Edits to an antibody Fv against pseudouridine synthase

The target is pseudouridine synthase: MPHLRFRAVDPQTVQTLSKPLIDELKPLMDCPREDFTFEYIYSTFFHEGEVSSAYPFVEVLWFDRGQEVQDAVAKVVTSQVRGVIGEDVDVAVIFTALDAKGYYDNGEHY

The starting Fv, numbered sequentially along each chain, is: VH: EVQLVESGGGLVQPGGSLRLSCAASGYTNTFIYNHWVRQAPGKGLEWVARVYLLDGEASYNQKFKGRFTLSVDNSKNTAYLQMNSLRAEDTAVYYCARLALNWWGQGTLVTVSS VL: DIQMTQSPSSLSASVGDRVTITCRSSQSLKEPYGSDSLHWYQQKPGKAPKLLIYTASRLRSGVPSRFSGSGSGTDFTLTISSLQPEDFATYFCSQSKQDPWTFGQGTKVEIK

Predicted structure:
């Protein structure tokens, strides 16, 4: 269960990224390819009352795999996003570690 | 700190059985595989099998089909390798590993000898 | 099964030398979208293997930058740019593209 949410990355870019990201993240996460989900989230950013420049903001919902894997995933996601939209772009990646007893699939928790 | 500790190795006669254990500590995630890899003395590495900790679904190197069975007890954070019909060529250090990036245990020696 | 062949089987080198180890697979290791499921491990006597490089060229966290991986498809290379005393070990390549996962026979790097 890795679920990646992308804000300030257009849907075409998320579609493009969803291919190479599976290949690179699967060996890090050591889970089935079917477990990966890539979600586009429409968003508008504001600063001081104005629409502001946005920066790619990627949220990784997952079950924790330790700091070493987390660091590697963040680097892969950052590199892949920059490879499509520009090397000078700031990219934020955050991790939300899920608790198995708090995650329900079809009404049953893990 | 994550640790994997194998146990259950030892001396066994040909045709015998052993059950190896891989106990994990400092980490509780069932959305990963647990792998077994073996190394005969002075030889290279050989992948044995893996099990998805979440559902117990296993994949085996065909070489061992029918003789080796993986199982999981998530309440003990432990994976098992049941080895039956052991042969002299099964003599090896058996490692468990999690995450392909690599958490490895120290290994447990299995010796199959008359 | 995908066969993995390393070359050389052993080599002798001095501290500071550039060391190159090759790995050839009997089938392409490319995943559907372009990455290669080829990994490199280091093993010292009496110890478990340690991952150095994953997906052909990505360095594991904490691995010195003198290690690098390159190649694609069926031909891959591990390079140690300036050999250090702690690098004398046996090195294995492996593939995770298809079951069974398989390893090269190993390359022993010895002090000259």
């Amino acid at each position: 269960m890795p679920h990646l949410r992308f804000r300030a990355v257009d849907p075409q870019t998320v579609q493009t990224l969803s291919k190479p990201l599976i290949d690179e993240l699967k060996p890090l996460m050591d889970c089935p390819r079917e477990d990966f989900t890539f979600e586009y989230i429409y968003s508008t950013f504001f600063h001081e009352g104005e629409v502001s420049s946005a920066y790619p903001f990627v949220e990784v919902l997952w079950f924790d795999r330790g700091q070493e894997v987390q660091d590697a995933v963040a680097k892969v996601v950052t590199s892949q996003v920059r490879g499509v939209i520009g090397e000078d772009v700031d990219v934020a990646v955050i991790f939300t570690a899920l608790d198995a007893k708090g995650y329900y699939d079809n009404g049953e928790h893990y | 700190e994550v640790q994997l500790v194998e146990s259950g190795g030892g001396l066994v006669q040909p045709g015998g059985s052993l059950r190896l254990s891989c106990a994990a500590s400092g980490y509780t995630n069932t959305f990963i595989y647990n792998h077994w890899v073996r190394q005969a003395p002075g030889k290279g590495l050989e992948w044995v099998a893996r099990v998805y900790l979440l559902d117990g679904e296993a994949s085996y190197n065909q070489k061992f089909k029918g003789r080796f069975t993986l199982s999981v007890d998530n309440s003990k954070n432990t994976a098992y390798l049941q080895m039956n019909s052991l042969r002299a060529e099964d003599t090896a250090v058996y490692y468990c590993a999690r995450l392909a990036l690599n958490w490895w245990g120290q290994g447990t020696l299995v010796t199959v000898s008359s | 099964d995908i066969q993995m062949t390393q070359s050389p089987s052993s080599l002798s080198a001095s501290v500071g030398d550039r060391v190159t180890i090759t790995c050839r697979s009997s089938q392409s290791l490319k995943e559907p979208y372009g990455s290669d499921s080829l990994h490199w491990y280091q093993q010292k006597p009496g110890k478990a293997p340690k991952l150095l490089i994953y997906t052909a060229s990505r360095l594991r966290s904490g691995v010195p930058s003198r290690f690098s991986g390159s190649g694609s498809g069926t031909d891959f290379t591990l390079t140690i740019s300036s050999l250090q005393p702690e690098d004398f070990a046996t090195y294995f390549c492996s593939q995770s593209k298809q079951d069974p996962w398989t390893f090269g026979q190993g390359t022993k790097v010895e002090i000259k």

All structures and outcomes here are computed predictions, not measurements, and real binding may differ.

Trial 1 combines heavy-chain N29H with light-chain S35Y. In CDR-H1, N29 hydrogen-bonds to the backbone of target F63 and D64, while S35 in CDR-L1 grazes target E24. In this variant, predicted recognition is far poorer than in the starting design, which remains the incumbent. No reliable pose emerges; histidine may be unable to reproduce asparagine's backbone bonds.

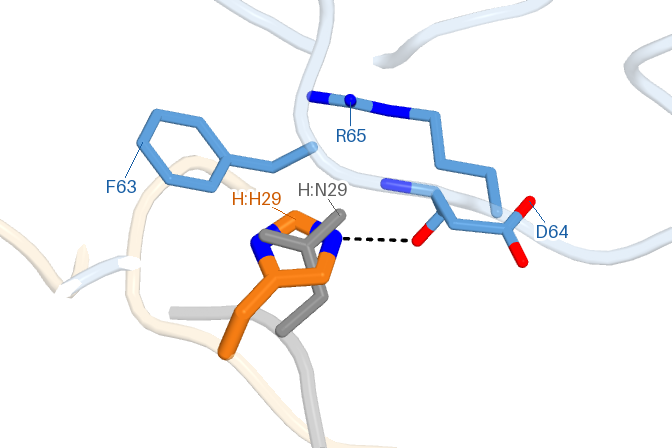
Heavy-chain N29H near target F63, D64 and R65, with the old side chain gray, the new one orange and target residues blue. These views use one predicted model apiece and draw its polar contacts as dashes; a bond that most other predictions lack is treated as absent in the text.

Trial 2 pairs heavy-chain L101S with light-chain Y33T. L101 in CDR-H3 has no steady contact, whereas Y33 in CDR-L1 rests against target K19, P20 and D23. The pair makes for a worse predicted binder and is dropped. Its placement is uncertain, possibly through lost aromatic packing or altered CDR-H3 support.

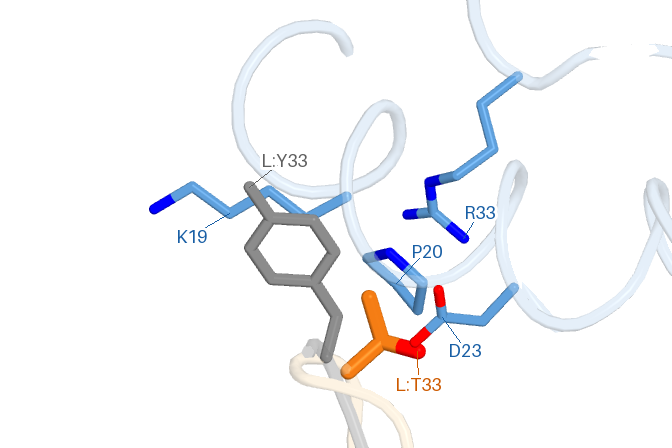
Light-chain Y33T, overlaid on the earlier pose, near target K19, P20 and D23.

Trial 3 applies heavy-chain W103I and light-chain H39E/R58L. W103 skims target R65, H39 lacks steady contact, and R58 in CDR-L2 forms a salt bridge with target E24. Binding is expected to weaken greatly, so the incumbent stays. The complex is unresolved, perhaps because W103 and H39 help shape the binding loops.

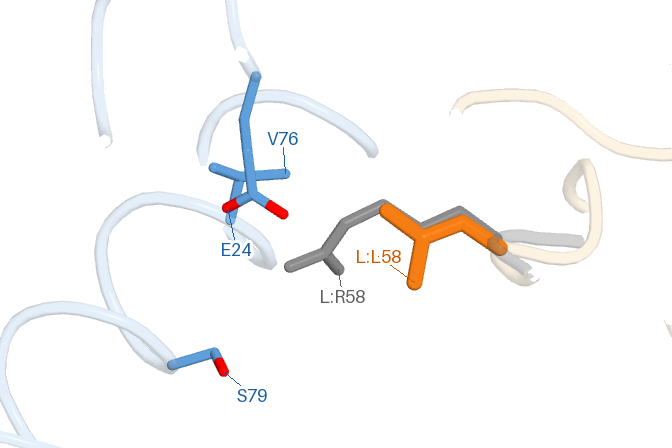
Light-chain R58L, overlaid on the earlier pose, near target E24, V76 and S79.

Trial 4 makes light-chain Y33K/R60Y, replacing the ring against target K19 and P20 and a CDR-L2 salt bridge to target E68. Modeling suggests much looser binding, and neither edit is kept. No dependable pose results; losing the charge pair and bringing lysine near target K19 could both contribute.

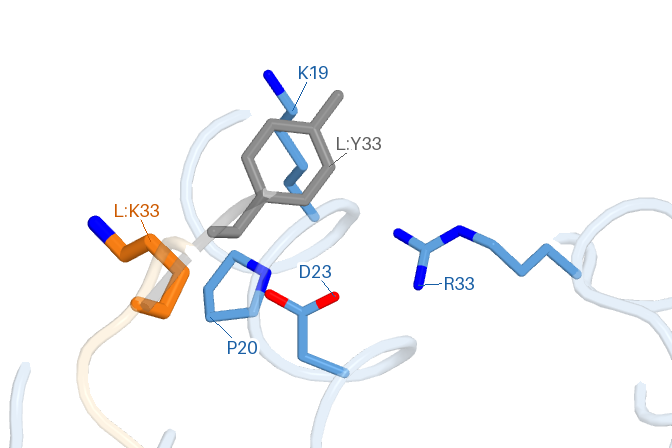
Light-chain Y33K near target K19, P20 and D23.

Trial 5 combines heavy-chain N102K with light-chain Y54V. N102 in CDR-H3 has no steady contact, and framework Y54 lies against target L28. The variant outperforms the incumbent in prediction and replaces it. Heavy-chain K102 forms a salt bridge with target E68, while light-chain V54 only brushes target L28 and light-chain R58 loses its bridge. The new charge pair plausibly helps, though neither edit is isolated.

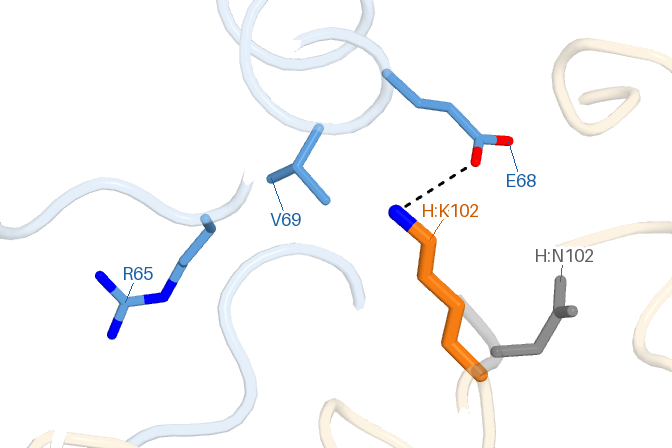
Heavy-chain N102K near target R65, E68 and V69.

Trial 6 makes light-chain S35L, where serine now hydrogen-bonds to target E24. Predicted recognition is poorer than in the incumbent, so serine stays. Leucine touches E24 but cannot donate a hydrogen bond to its carboxylate, which likely explains the loss.

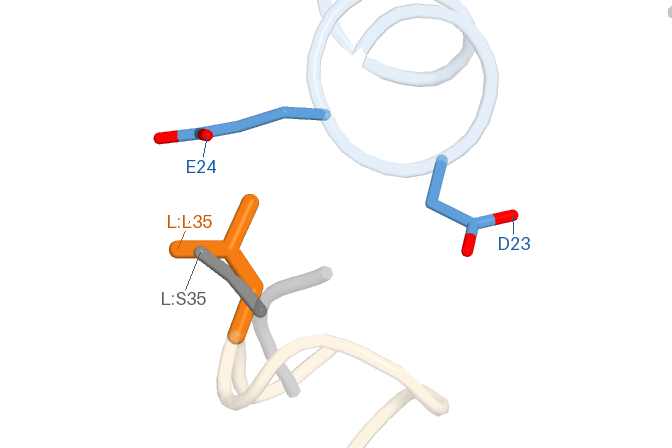
Light-chain S35L near target D23 and E24.

Trial 7 applies heavy-chain F31L/Y33W/K102D. In CDR-H1, F31 contacts target M1, F63 and Y110, and Y33 covers target D30, C31 and P32; K102 pairs with target E68. The set makes for a far worse predicted binder and is discarded. No clear pose forms. Aspartate may repel target E68, and the resized side chains may fit poorly.

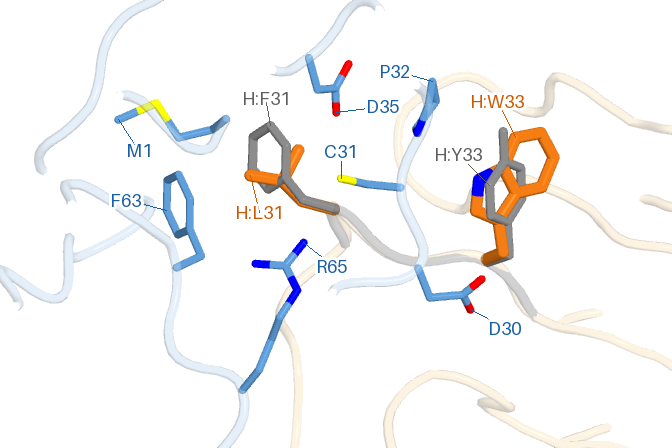
Heavy-chain F31L/Y33W, overlaid on the earlier pose, near target M1, D30, P32 and F63.

Trial 8 pairs heavy-chain I32K with light-chain Y33E. I32 lightly touches target M29, D30 and R65, and Y33 lies on target K19 and P20. Binding is expected to weaken sharply, and the incumbent stands. Contacts cannot be assigned, but lysine near target R65 could be repulsive.

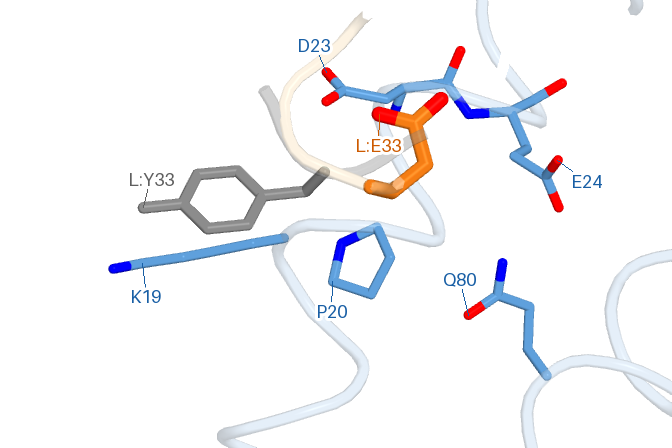
Light-chain Y33E, overlaid on the earlier pose, near target K19, P20, D23 and E24.

Trial 9 makes light-chain Y33D/V54F, changing the same tyrosine and the valine that brushes target L28. The modeled complex suggests looser binding, so both are dropped. Light-chain D33 sits against target E24, V76 and Q80, and light-chain F54 meets target E68. Repulsion between the aspartate and E24 may contribute, as may lost heavy-chain contacts with target M29, F63 and R65.

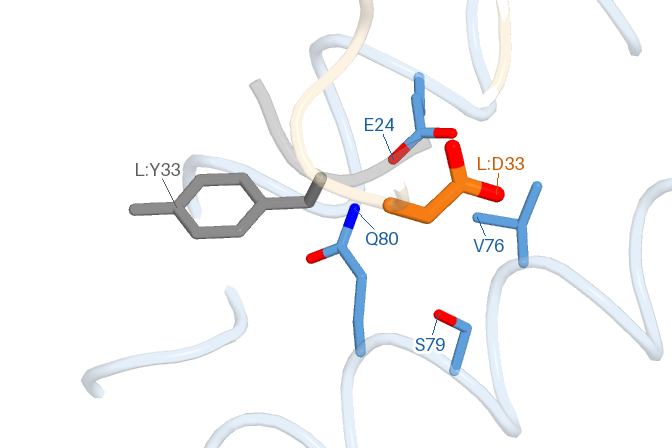
Light-chain Y33D near target E24, V76 and Q80, with the old binder overlaid on the new pose.

Trial 10 applies heavy-chain Y52L/A100Y and light-chain R60K. Y52 in CDR-H2 contacts target C31 and P32 and hydrogen-bonds to target D35; A100 in CDR-H3 bonds through its backbone to target D30; R60 pairs with target E68. The variant is predicted to underperform the incumbent badly and is set aside. Light-chain K60 retains the bridge, heavy-chain L52 keeps only target P32, and heavy-chain Y100 adds target K26 and P27. That added packing apparently cannot offset the changes, among them the lost D35 bond.

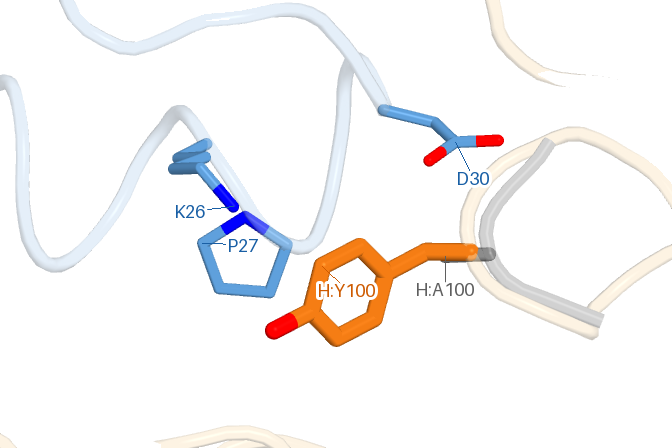
Heavy-chain A100Y near target K26, P27 and D30.

Trial 11 makes heavy-chain Y33R/L99K. Both original residues bond through their backbones to target D30, and L99 in CDR-H3 also touches target M29 and R65. Predicted recognition is far poorer, leaving the incumbent in place. The pose is uncertain; two new cations may be poor substitutes for packing surfaces near target R65.

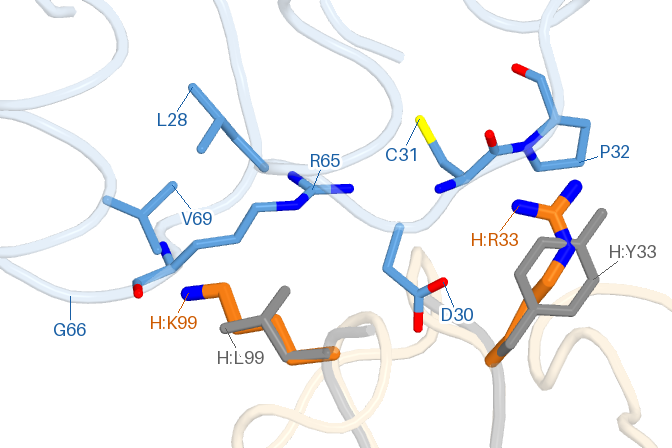
Heavy-chain Y33R/L99K, overlaid on the earlier pose, near target D30, P32 and R65.

Trial 12 makes heavy-chain Y52W at the tyrosine bonded to target D35. This makes for an essentially unchanged predicted binder, and tyrosine stays. Tryptophan still covers target C31 and P32, but the D35 bond and some backbone bonds to target D30 disappear. A restored bridge from light-chain R58 to target E24 may compensate.

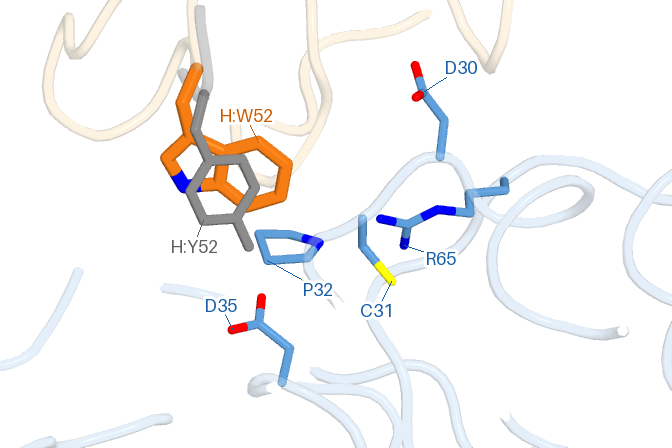
Heavy-chain Y52W near target C31, P32 and D35.

Trial 13 makes light-chain P32Y at a CDR-L1 proline that grazes target D23. Binding is expected to weaken greatly, so proline is retained. The variant has no reliable placement. So slight a contact does not explain the loss, which suggests that proline shapes the loop or that tyrosine is too bulky.

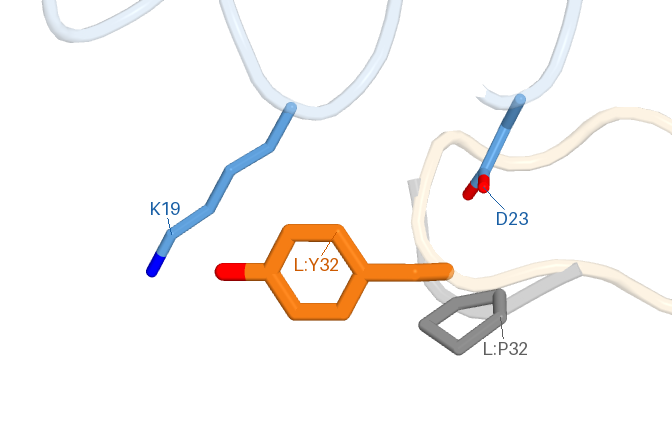
Light-chain P32Y, overlaid on the earlier pose, near target K19 and D23.

Trial 14 combines heavy-chain L99Q with light-chain R60H, altering the leucine against target M29 and R65 and the arginine paired with target E68. Modeling suggests far looser binding, and neither is kept. Without a trustworthy pose, reduced nonpolar packing and lost positive charge are both possible causes.

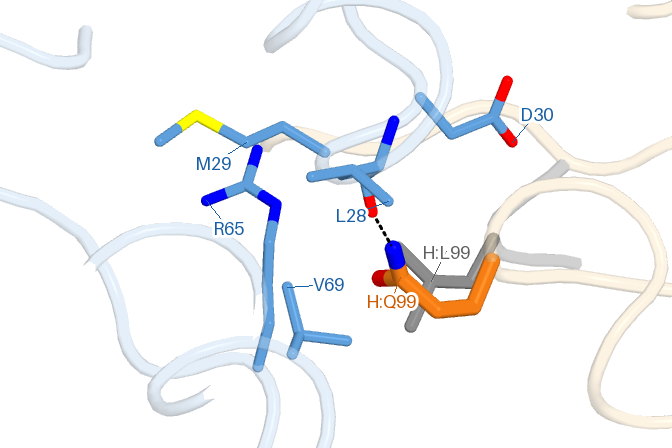
Heavy-chain L99Q near target M29, D30 and R65.

Trial 15 applies heavy-chain Y27E/F31H in CDR-H1. Y27 bonds to the backbone of target D64 and leans on target R65, while F31 contacts target M1, F63 and Y110. The variant outperforms the incumbent in prediction and takes its place. Heavy-chain E27 has no steady contact, and heavy-chain H31 keeps target M1, F63 and a backbone bond to R65. These contacts do not explain the gain.

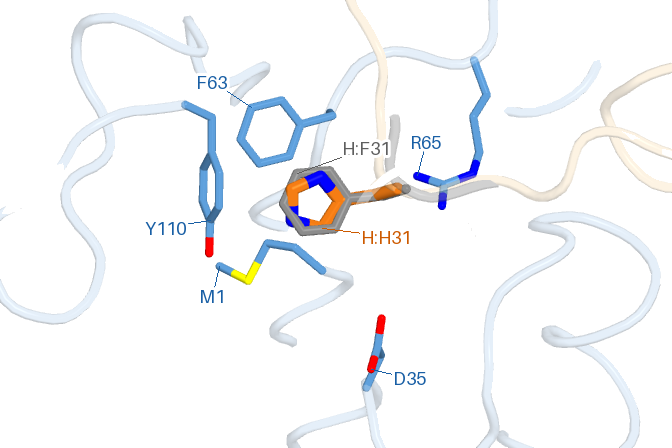
Heavy-chain F31H near target M1, F63, R65 and Y110.

Trial 16 makes light-chain E31G/Y33S/R58I. E31 lies near the like-charged target D23, Y33 covers target K19, P20 and D23, and R58 skims target L28, A72 and V76. Predicted recognition improves, and all three carry forward. The pose shifts: light-chain S33 hydrogen-bonds to target E24 and touches V76, while light-chain I58 lies against target E68, D71 and A72. Heavy-chain K102 gains a bond to the backbone of target R65 as heavy-chain N29 loses its hydrogen bonds. Relieved repulsion, a small donor and nonpolar packing may each contribute.

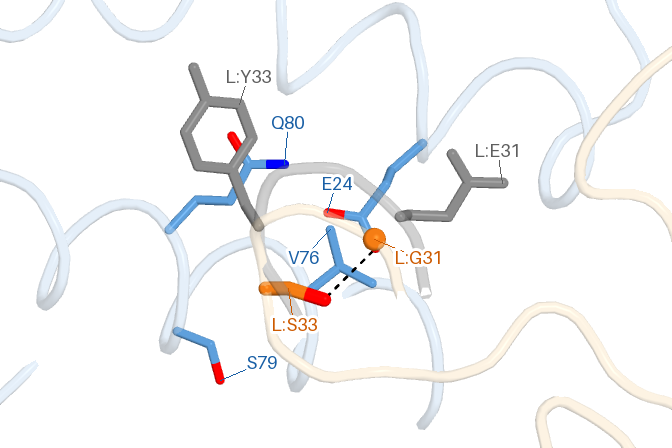
Light-chain E31G/Y33S near target E24, V76 and Q80, with the old binder overlaid on the new pose.

Trial 17 makes light-chain V54L, where valine now touches target E68. The modeled complex suggests tighter binding, and the variant becomes the incumbent. Leucine reaches target L28 and V69 as well as E68, and heavy-chain Y33 gains a backbone bond to target D30. The longer side chain probably fills this hydrophobic patch better.

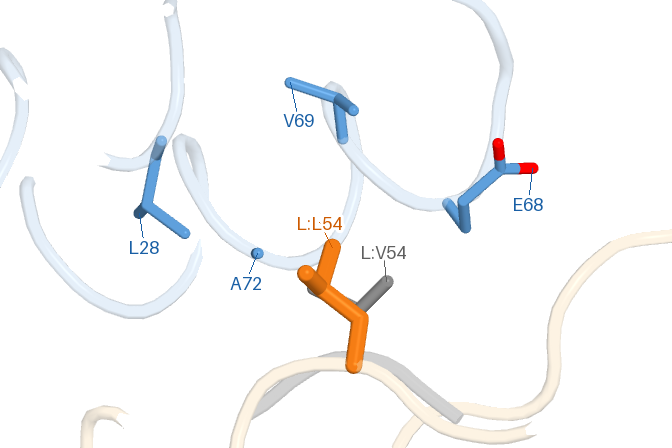
Light-chain V54L near target L28, E68 and V69.

Trial 18 makes the reversion heavy-chain H31F, where histidine contacts target F63 and Y110. Predicted binding persists about unchanged, so histidine stays. Phenylalanine adds target M1 and Y103 without evident benefit, suggesting that either ring serves in this setting.

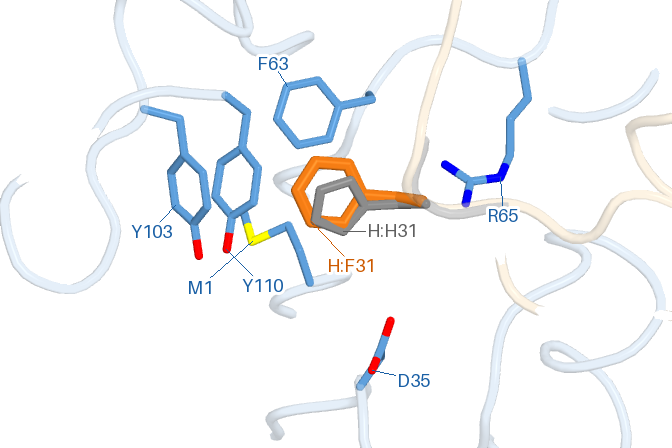
Heavy-chain H31F near target M1, F63, Y103 and Y110.

The best design comes from trial 17 and is predicted to bind far better than the start. It carries heavy-chain Y27E/F31H/N102K and light-chain E31G/Y33S/Y54L/R58I: VH: EVQLVESGGGLVQPGGSLRLSCAASGETNTHIYNHWVRQAPGKGLEWVARVYLLDGEASYNQKFKGRFTLSVDNSKNTAYLQMNSLRAEDTAVYYCARLALKWWGQGTLVTVSS VL: DIQMTQSPSSLSASVGDRVTITCRSSQSLKGPSGSDSLHWYQQKPGKAPKLLILTASILRSGVPSRFSGSGSGTDFTLTISSLQPEDFATYFCSQSKQDPWTFGQGTKVEIK

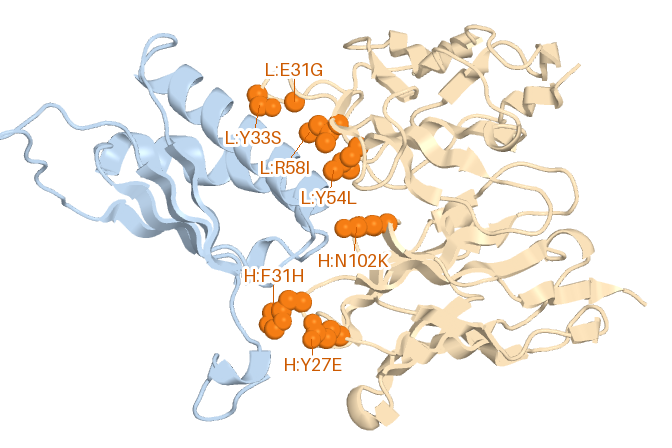
The final complex, with the target pale blue, the binder pale orange and side chains that differ from the start as orange spheres.

The predictions favor a binder centered on the target loop from D30 to P32. Heavy-chain H35 and the backbones of heavy-chain Y33, L99 and A100 hydrogen-bond to target D30, while aromatic side chains at heavy-chain 33 and 52 cover target C31 and P32. Nearby, they favor histidine or phenylalanine at heavy-chain 31 against target F63 and Y110, leucine at heavy-chain 99 against target R65, and a cation at heavy-chain 102 for target E68.

On the light chain, the clearest preference is leucine over valine at 54, facing target L28 and V69. The predictions also favor keeping light-chain P32 and S35 and, as a group, glycine at 31, a small hydrogen-bond donor at 33 for target E24, and an aliphatic residue at light-chain 58 beside target A72. They disfavor acids facing target E24 or E68, lysine at heavy-chain 32 or 99, and loss of the heavy-chain rings at 31, 33 and 52, although these cautions rest on combined edits.